Mutating a minibinder against a Nitrososphaerota nitroreductase domain-containing protein

The target, a nitroreductase domain-containing protein from Nitrososphaerota: MDVIDALKRRHMCRHFDPTPVEREKLKRLIYAATRAPSGGNQLVREIILVDEPQSVELLRSVVPSFLANSPAAFVICTDLERAAETMGRQGRDILSLLDAGAAAENIALEAVELGLGVSFVRSSTESAVREALGIPSRYRVDIIVGIGYMAKERPPPLKGQKPIIHHNRFGETWIG

The starting binder, 69 residues long: NDNEIIEMMMRILNRILRMQQKEIKDFEEELKKLSDSEKKRLKPKRDDAEIVIRRVRRLIKKYEKRRKQ

Computed backbone of the complex, before any changes:
């Protein structure tokens, strides 16, 4: 599958089949996440795989914005203490979030190749997620990625909104 | 074993319940001090806490039923 084909097909899935995701496919998704940028080549991003039904139920219960019924999820975290020590305050607060977003998108693109759907959850109930998963307070919960087989056929690509493009300077038109 | 899992889940769920109840109390105190436009900003977070409380209470009842069997 070409990268452009994956980009065209990627979408957020809401309805998942309950079929468990195979270990080999989960390994490939984890690999995709590890290939995302990491500031200063520092290992500050950690990933929790949640695939036990009781654990998924608990996670979804404490995250109202987790609307998808995926049988599994990845929870991407940043070690804020290590990030501050190795990357400074800007690295901790900004760059590591950009890196976590890149990791989530890599998972989404690899999921297309694997015949899997994803659902991004950018939750605000961080303290409840920490308690539910036993996450130490030094970690920030960056994004949750629901993963599984789609219950419905992949929809045709929606026509995206036209991008607002400036050429060389803000306000100058690019006719691409 | 099953009983150990149930007891662990009950501890986790009760801690989450207390945390969310405290958050609602804190939101209610903050709302008393705010304009109507400022209240709109906090209302979604308060609504999320209410949803979590309802769901957590449902899970607690589920595990209490399993424990008594």
């Amino acid at each position: 599958m070409d990268v452009i084909d994956a980009l065209k097909r990627r979408h957020m899935c809401r309805h998942f089949d309950p079929t468990p995701v195979e270990r080999e496919k989960l390994k490939r998704l984890i690999y995709a996440a590890t290939r995302a940028p990491s500031g200063g080549n520092q290992l500050v991003r950690e990933i929790i795989l949640v695939d036990e039904p009781q654990s998924v139920e608990l996670l979804r219960s404490v995250v109202p914005s987790f609307l998808a019924n995926s049988p599994a999820a990845f929870v991407i975290c940043t070690d804020l203490e290590r990030a501050a020590e190795t990357m400074g305050r800007q690295g901790r607060d900004i760059l590591s979030l950009l890196d976590a977003g890149a990791a989530a998108e890599n998972i989404a693109l690899e999921a297309v190749e694997l015949g899997l759907g994803v659902s991004f959850v950018r939750s605000s109930t961080e303290s409840a997620v920490r308690e539910a998963l036993g996450i130490p307070s030094r970690y920030r919960v960056d994004i949750i990625v629901g993963i599984g087989y789609m219950a419905k056929e992949r929809p045709p690509p929606l026509k995206g909104q036209k991008p607002i493009i400036h050429h060389n300077r803000f306000g100058e038109t690019w006719i691409g | 074993n099953d009983n150990e899992i149930i007891e662990m889940m009950m501890r986790i769920l009760n801690r989450i319940l207390r945390m969310q109840q405290k958050e609602i109390k804190d939101f209610e105190e903050e709302l008393k001090k705010l304009s109507d436009s400022e209240k709109k900003r906090l209302k979604p977070k308060r609504d999320d806490a209410e949803i979590v409380i309802r769901r957590v209470r449902r899970l607690i009842k589920k595990y209490e039923k399993r424990r008594k069997q």

Two binder helices cover the site. The first lies against the target's Leu58, Val62 and helical stretch from Ser127 to Ala132. The second runs from target loop residues Pro64 and Ser124 toward Glu57. All structures here are computed, and so are the effects on binding; nothing is measured.

Does Met9Phe + Leu59Phe reduce the binder's affinity? Yes, predicted affinity drops. Binder Phe9 keeps methionine's contact with target Leu58 and adds Gln54, while binder Phe59 meets target Glu57 and Leu58, as leucine does. These contacts do not explain the decline.

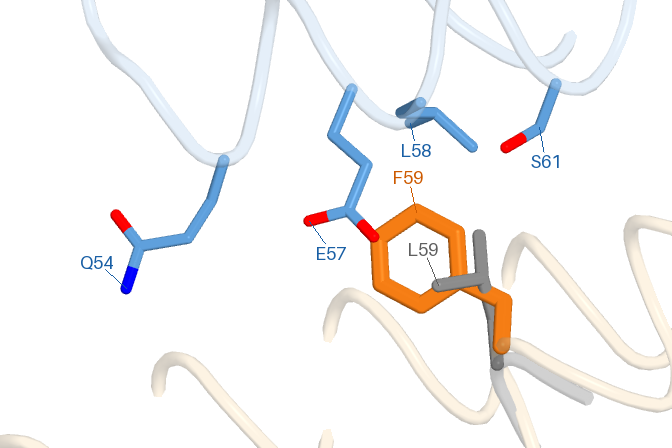
Leu59Phe beside target Gln54, Glu57, Leu58 and Ser61, with the old side chain gray, the new orange and target residues blue. Here and below, any dashes link polar atoms that lie close in one sampled model; a bond that most other predictions lack is treated as absent in the text.

Compared with the start, does Ile5Asn + Arg15His + Tyr63Lys improve binding? No, predicted binding declines sharply. Binder His15 offers target Glu131 a hydrogen bond in place of arginine's salt bridge, a likely cost because histidine is mostly uncharged. Target Gln54 loses a faint contact with binder position 5 but gains a hydrogen bond from binder Lys63.

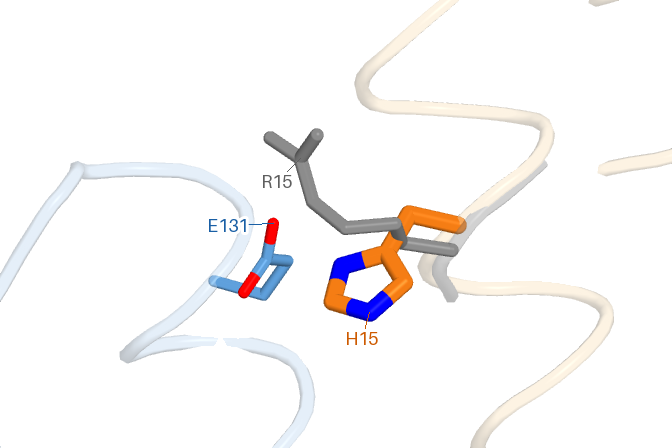
Arg15His beside target Glu131.

True or false: Arg15Gln + Ile16Thr + Arg55Lys changes binding very little? False; modelled binding deteriorates greatly. Binder Gln15 loses the salt bridge, and the smaller, polar Thr16 only grazes the patch around target Val62 where isoleucine nestles. Binder Lys55 drops the hydrogen bond to target Arg60's backbone. Any of these losses could matter.

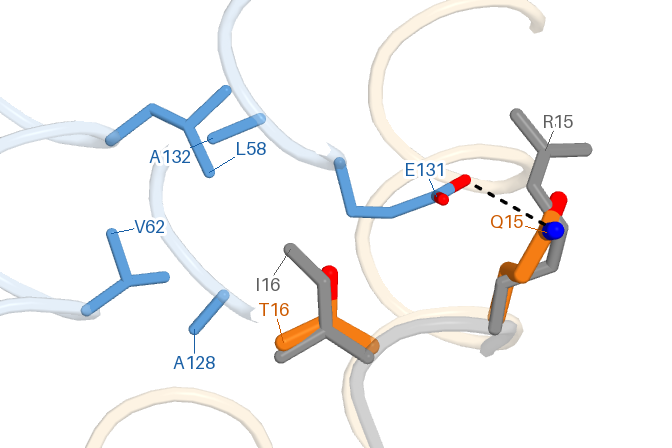
Ile16Thr + Arg15Gln near target Val62, Glu131 and Ala132.

Does Phe27Tyr + Leu34Met reduce affinity? No, predicted affinity increases, making this the best design so far. Neither binder position, 27 in the first helix or 34 in a loop, holds a lasting target contact before or after, so the benefit may be indirect.

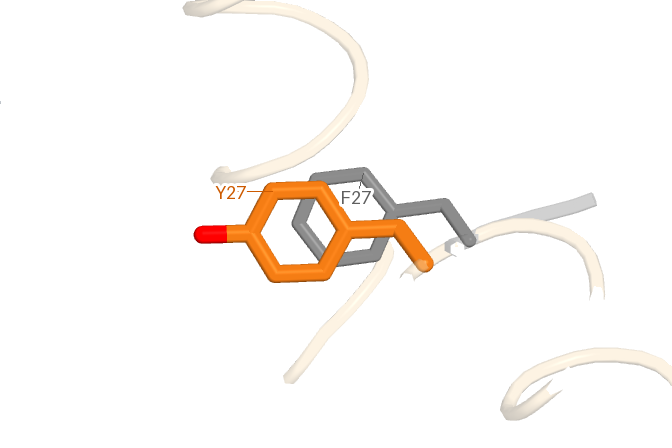
Phe27Tyr, with no target residue close enough to draw.

With both mutations kept, does Gln20Arg + Leu59Ala improve binding? No, computed binding is much weaker. Binder Arg20 reaches target Thr125 and hydrogen-bonds to Ser127, which glutamine only brushes, but binder Glu23 loses its own bond to that serine. Binder Ala59, presumably too short, gives up target Glu57 and Leu58.

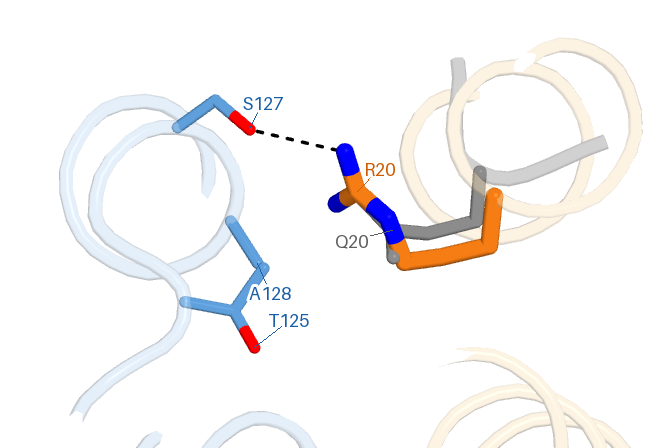
Gln20Arg beside target Thr125, Ser127 and Ala128.

True or false: Ile16Tyr + Gln20Arg + Leu59Tyr makes little difference? False; predicted binding is far worse, and the binder cannot be placed reliably. Tyrosine may be too bulky for isoleucine's place between target Val62 and Ala132, but there are no trustworthy contacts to check.

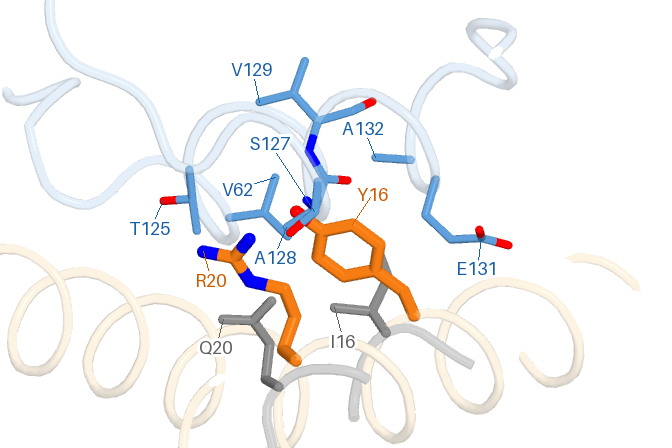
Ile16Tyr + Gln20Arg laid onto the earlier pose, near target Val62, Ser127 and Ala132.

Does Leu13Tyr + Ile16Val + Arg55Asn lower affinity? No, modelled affinity rises, and all three mutations carry forward. Binder Tyr13 rests on target Leu58, which leucine scarcely reaches, and hydrogen-bonds to its backbone. Binder Val16 preserves isoleucine's contacts, Asn55 moves the backbone hydrogen bond from target Arg60 to Ser61, and binder Ile12 settles onto target Leu58 and Ala132. The combination seems to fit more snugly, though no single mutation can claim the credit.

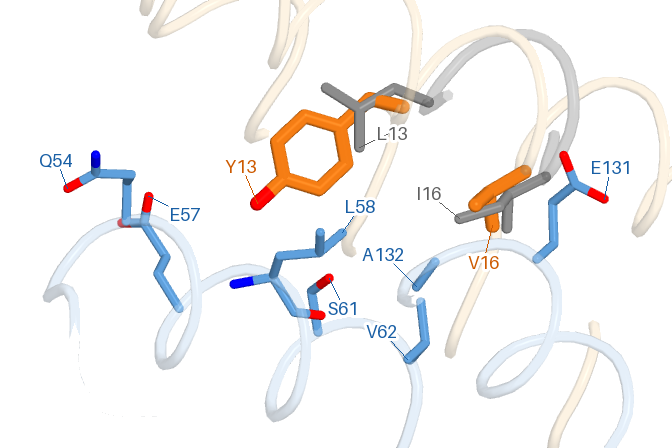
Ile16Val + Leu13Tyr near target Leu58, Val62, Glu131 and Ala132.

Does Met9Leu + Glu23Gln improve on this new best design? No, predicted binding is on a par, and the variant is set aside. Binder Leu9 keeps target Gln54 but loses Leu58. Binder Gln23 still hydrogen-bonds to target Ser127, suggesting that this bond needs no negative charge.

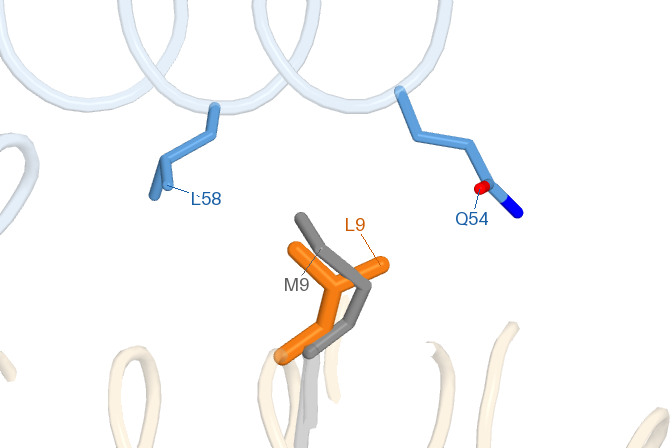
Met9Leu beside target Gln54 and Leu58.

True or false: Tyr13Trp + Asp48Glu + Val52Phe leaves binding much the same? False; computed binding deteriorates steeply. Binder Trp13 hydrogen-bonds to target Ser61 instead of Leu58's backbone, and the longer binder Glu48 loses target Pro64 and Ser124. Binder Phe52 spreads over target Ser61 through Pro64. The pose shifts, perhaps to accommodate the added bulk.

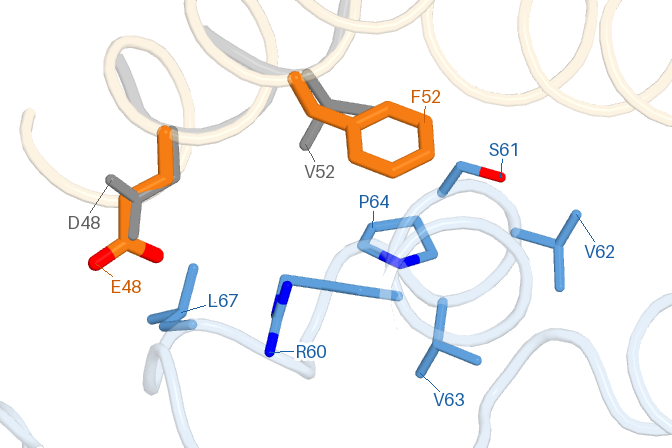
Val52Phe + Asp48Glu near target Val62, Pro64 and Leu67, with the old binder laid onto the new pose.

Does Tyr13Ser + Lys45Arg + Leu59Phe reduce affinity? Yes, predicted affinity falls a long way. Binder Ser13 has a hydroxyl but apparently lacks the reach to use it, losing the backbone bond and most contact with target Leu58. Binder Arg45 loses a faint touch on target Ser124, while binder Phe59 adds contact with target Leu58.

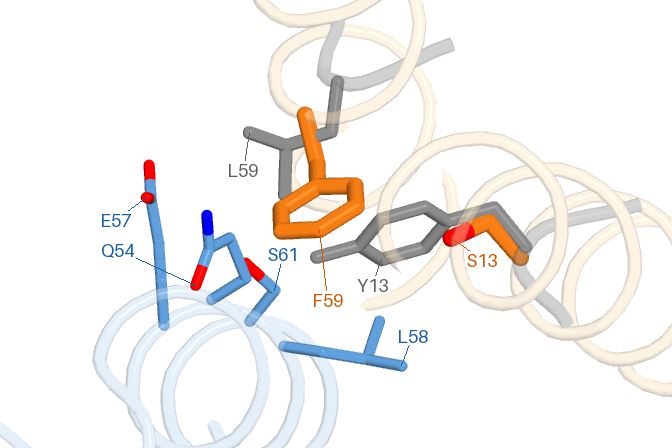
Leu59Phe + Tyr13Ser near target Glu57, Leu58 and Ser61.

Does Arg15Phe + Gln20Ser + Leu59Ser bind better than the best design so far? No, modelled binding declines greatly. Binder Phe15 lies against target Glu131 but cannot pair with its charge. Neither small serine holds on to the target, and binder Glu23 loses its bond to target Ser127.

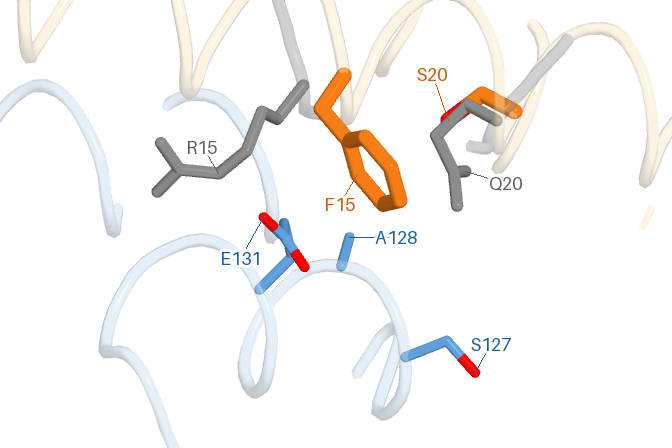
Arg15Phe + Gln20Ser near target Ser127, Ala128 and Glu131.

True or false: Arg15Glu + Asp48Pro hardly affects binding? False; predicted binding is far weaker, with no dependable placement of the binder. Plausibly, binder Glu15 repels target Glu131, while proline cannot replace aspartate's hydrogen bond to target Ser124 and may distort the binder's second helix.

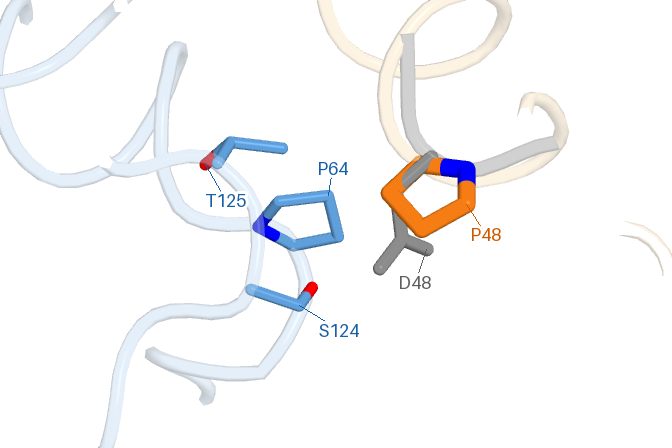
Asp48Pro beside target Pro64, Ser124 and Thr125.

Does Ile5Met + Met19Leu + Ile24Ala reduce affinity? No, computed affinity increases, and this becomes the best design so far. Binder Leu19 keeps target Ser127 and Glu131, while binder Gln20 takes over the contact with target Ala128. Binder position 5 still only skims target Gln54, and position 24 stays out of contact. Such small differences leave the gain unexplained.

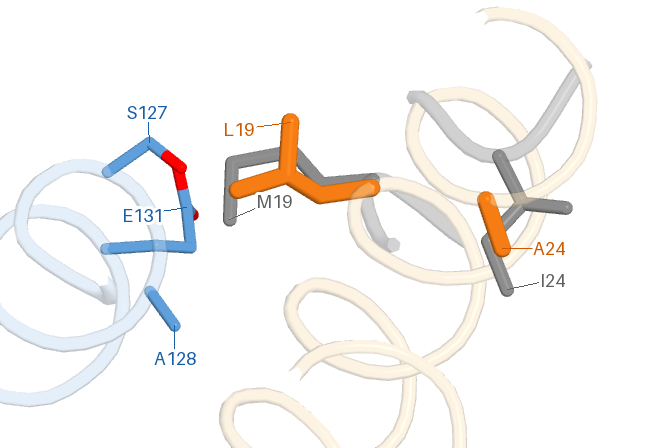
Met19Leu + Ile24Ala with target Ser127, Ala128 and Glu131.

Does adding Leu19Glu + Lys45Ile improve binding? No, predicted binding falls sharply. Binder Glu19 loses target Glu131 and most contact with Ser127, possibly because the two glutamates repel. Binder Tyr13 also loses its bond to the target backbone. Binder position 45 has no lasting contact either way.

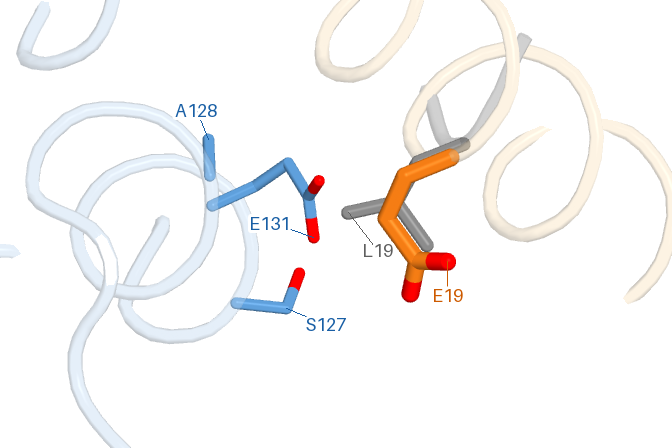
Leu19Glu beside target Ser127, Ala128 and Glu131.

True or false: Arg15Tyr + Leu19Asn + Ile51Trp changes binding very little? False; modelled binding deteriorates. Binder Tyr15 forfeits the salt bridge, and Asn19 loses contact with target Ser127. Binder Trp51 covers target Ser61 through Pro64, more than isoleucine does, but binder Val52 loses that proline. The broader contact apparently cannot offset the losses.

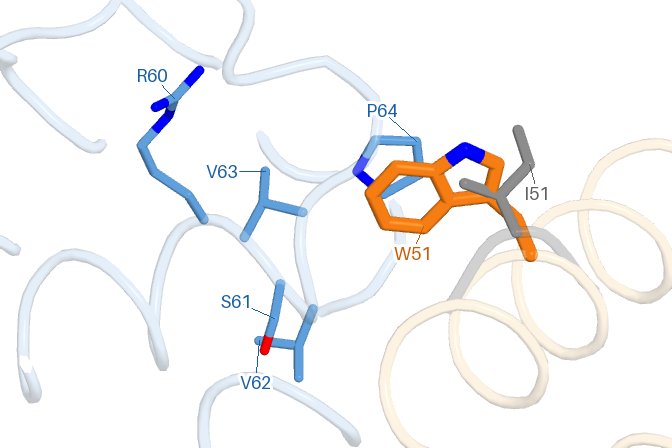
Ile51Trp beside target Arg60 through Pro64.

Does Lys45Tyr + Asp48Met + Val52Arg reduce affinity? Yes, predicted affinity drops greatly, and no reliable pose emerges. Binder Met48 lacks the carboxylate that bonds to target Ser124, and binder Arg52 would bring bulk and charge to the target's nonpolar Val62 and Pro64. Both are plausible causes; binder position 45 has no stable contact to lose.

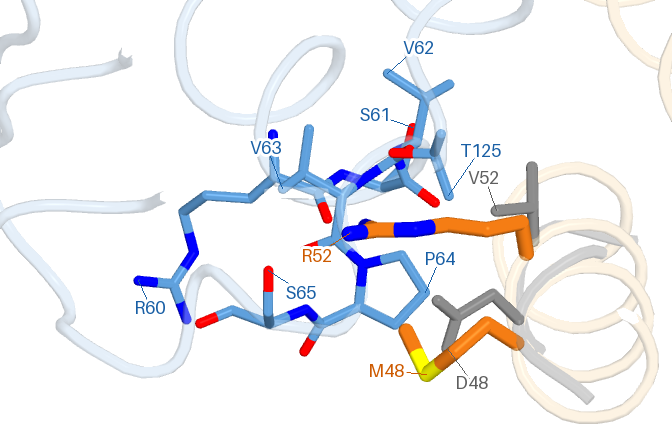
Val52Arg + Asp48Met laid onto the earlier pose, near target Val62, Pro64 and Thr125.

The best design overall carries Ile5Met + Leu13Tyr + Ile16Val + Met19Leu + Ile24Ala + Phe27Tyr + Leu34Met + Arg55Asn and is predicted to bind far better than the start, with a confidently modelled interface.

Its sequence: NDNEMIEMMMRIYNRVLRLQQKEAKDYEEELKKMSDSEKKRLKPKRDDAEIVIRNVRRLIKKYEKRRKQ

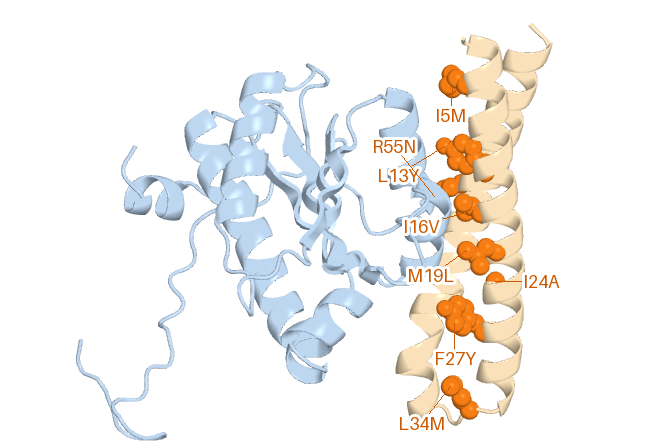
The final complex, target pale blue and binder pale orange, with side chains that differ from the start as orange spheres.

So what does this target want? On the binder's first helix, the predictions favor a positive Arg15 opposite target Glu131, a compact nonpolar residue at 16 against target Ala132, and leucine at 19. They favor binder Met9, Ile12 and Tyr13 around target Leu58, with the tyrosine bonding to its backbone, and a hydrogen-bonding partner for target Ser127 at binder position 23.

On the second helix, they favor binder Asp48 for target Ser124, modest nonpolar residues at 51 and 52 over target Pro64, and binder Asn55 for target Ser61's backbone. The binder's Leu59, Lys62 and Tyr63 supply target Glu57 with packing, a salt bridge and a hydrogen bond.

They disfavor variants that replace binder Arg15, Asp48 or Leu59, put acidic residues beside target Glu131, or add bulk at binder positions 16 and 52. Because every variant combines mutations, each single-position preference remains an inference.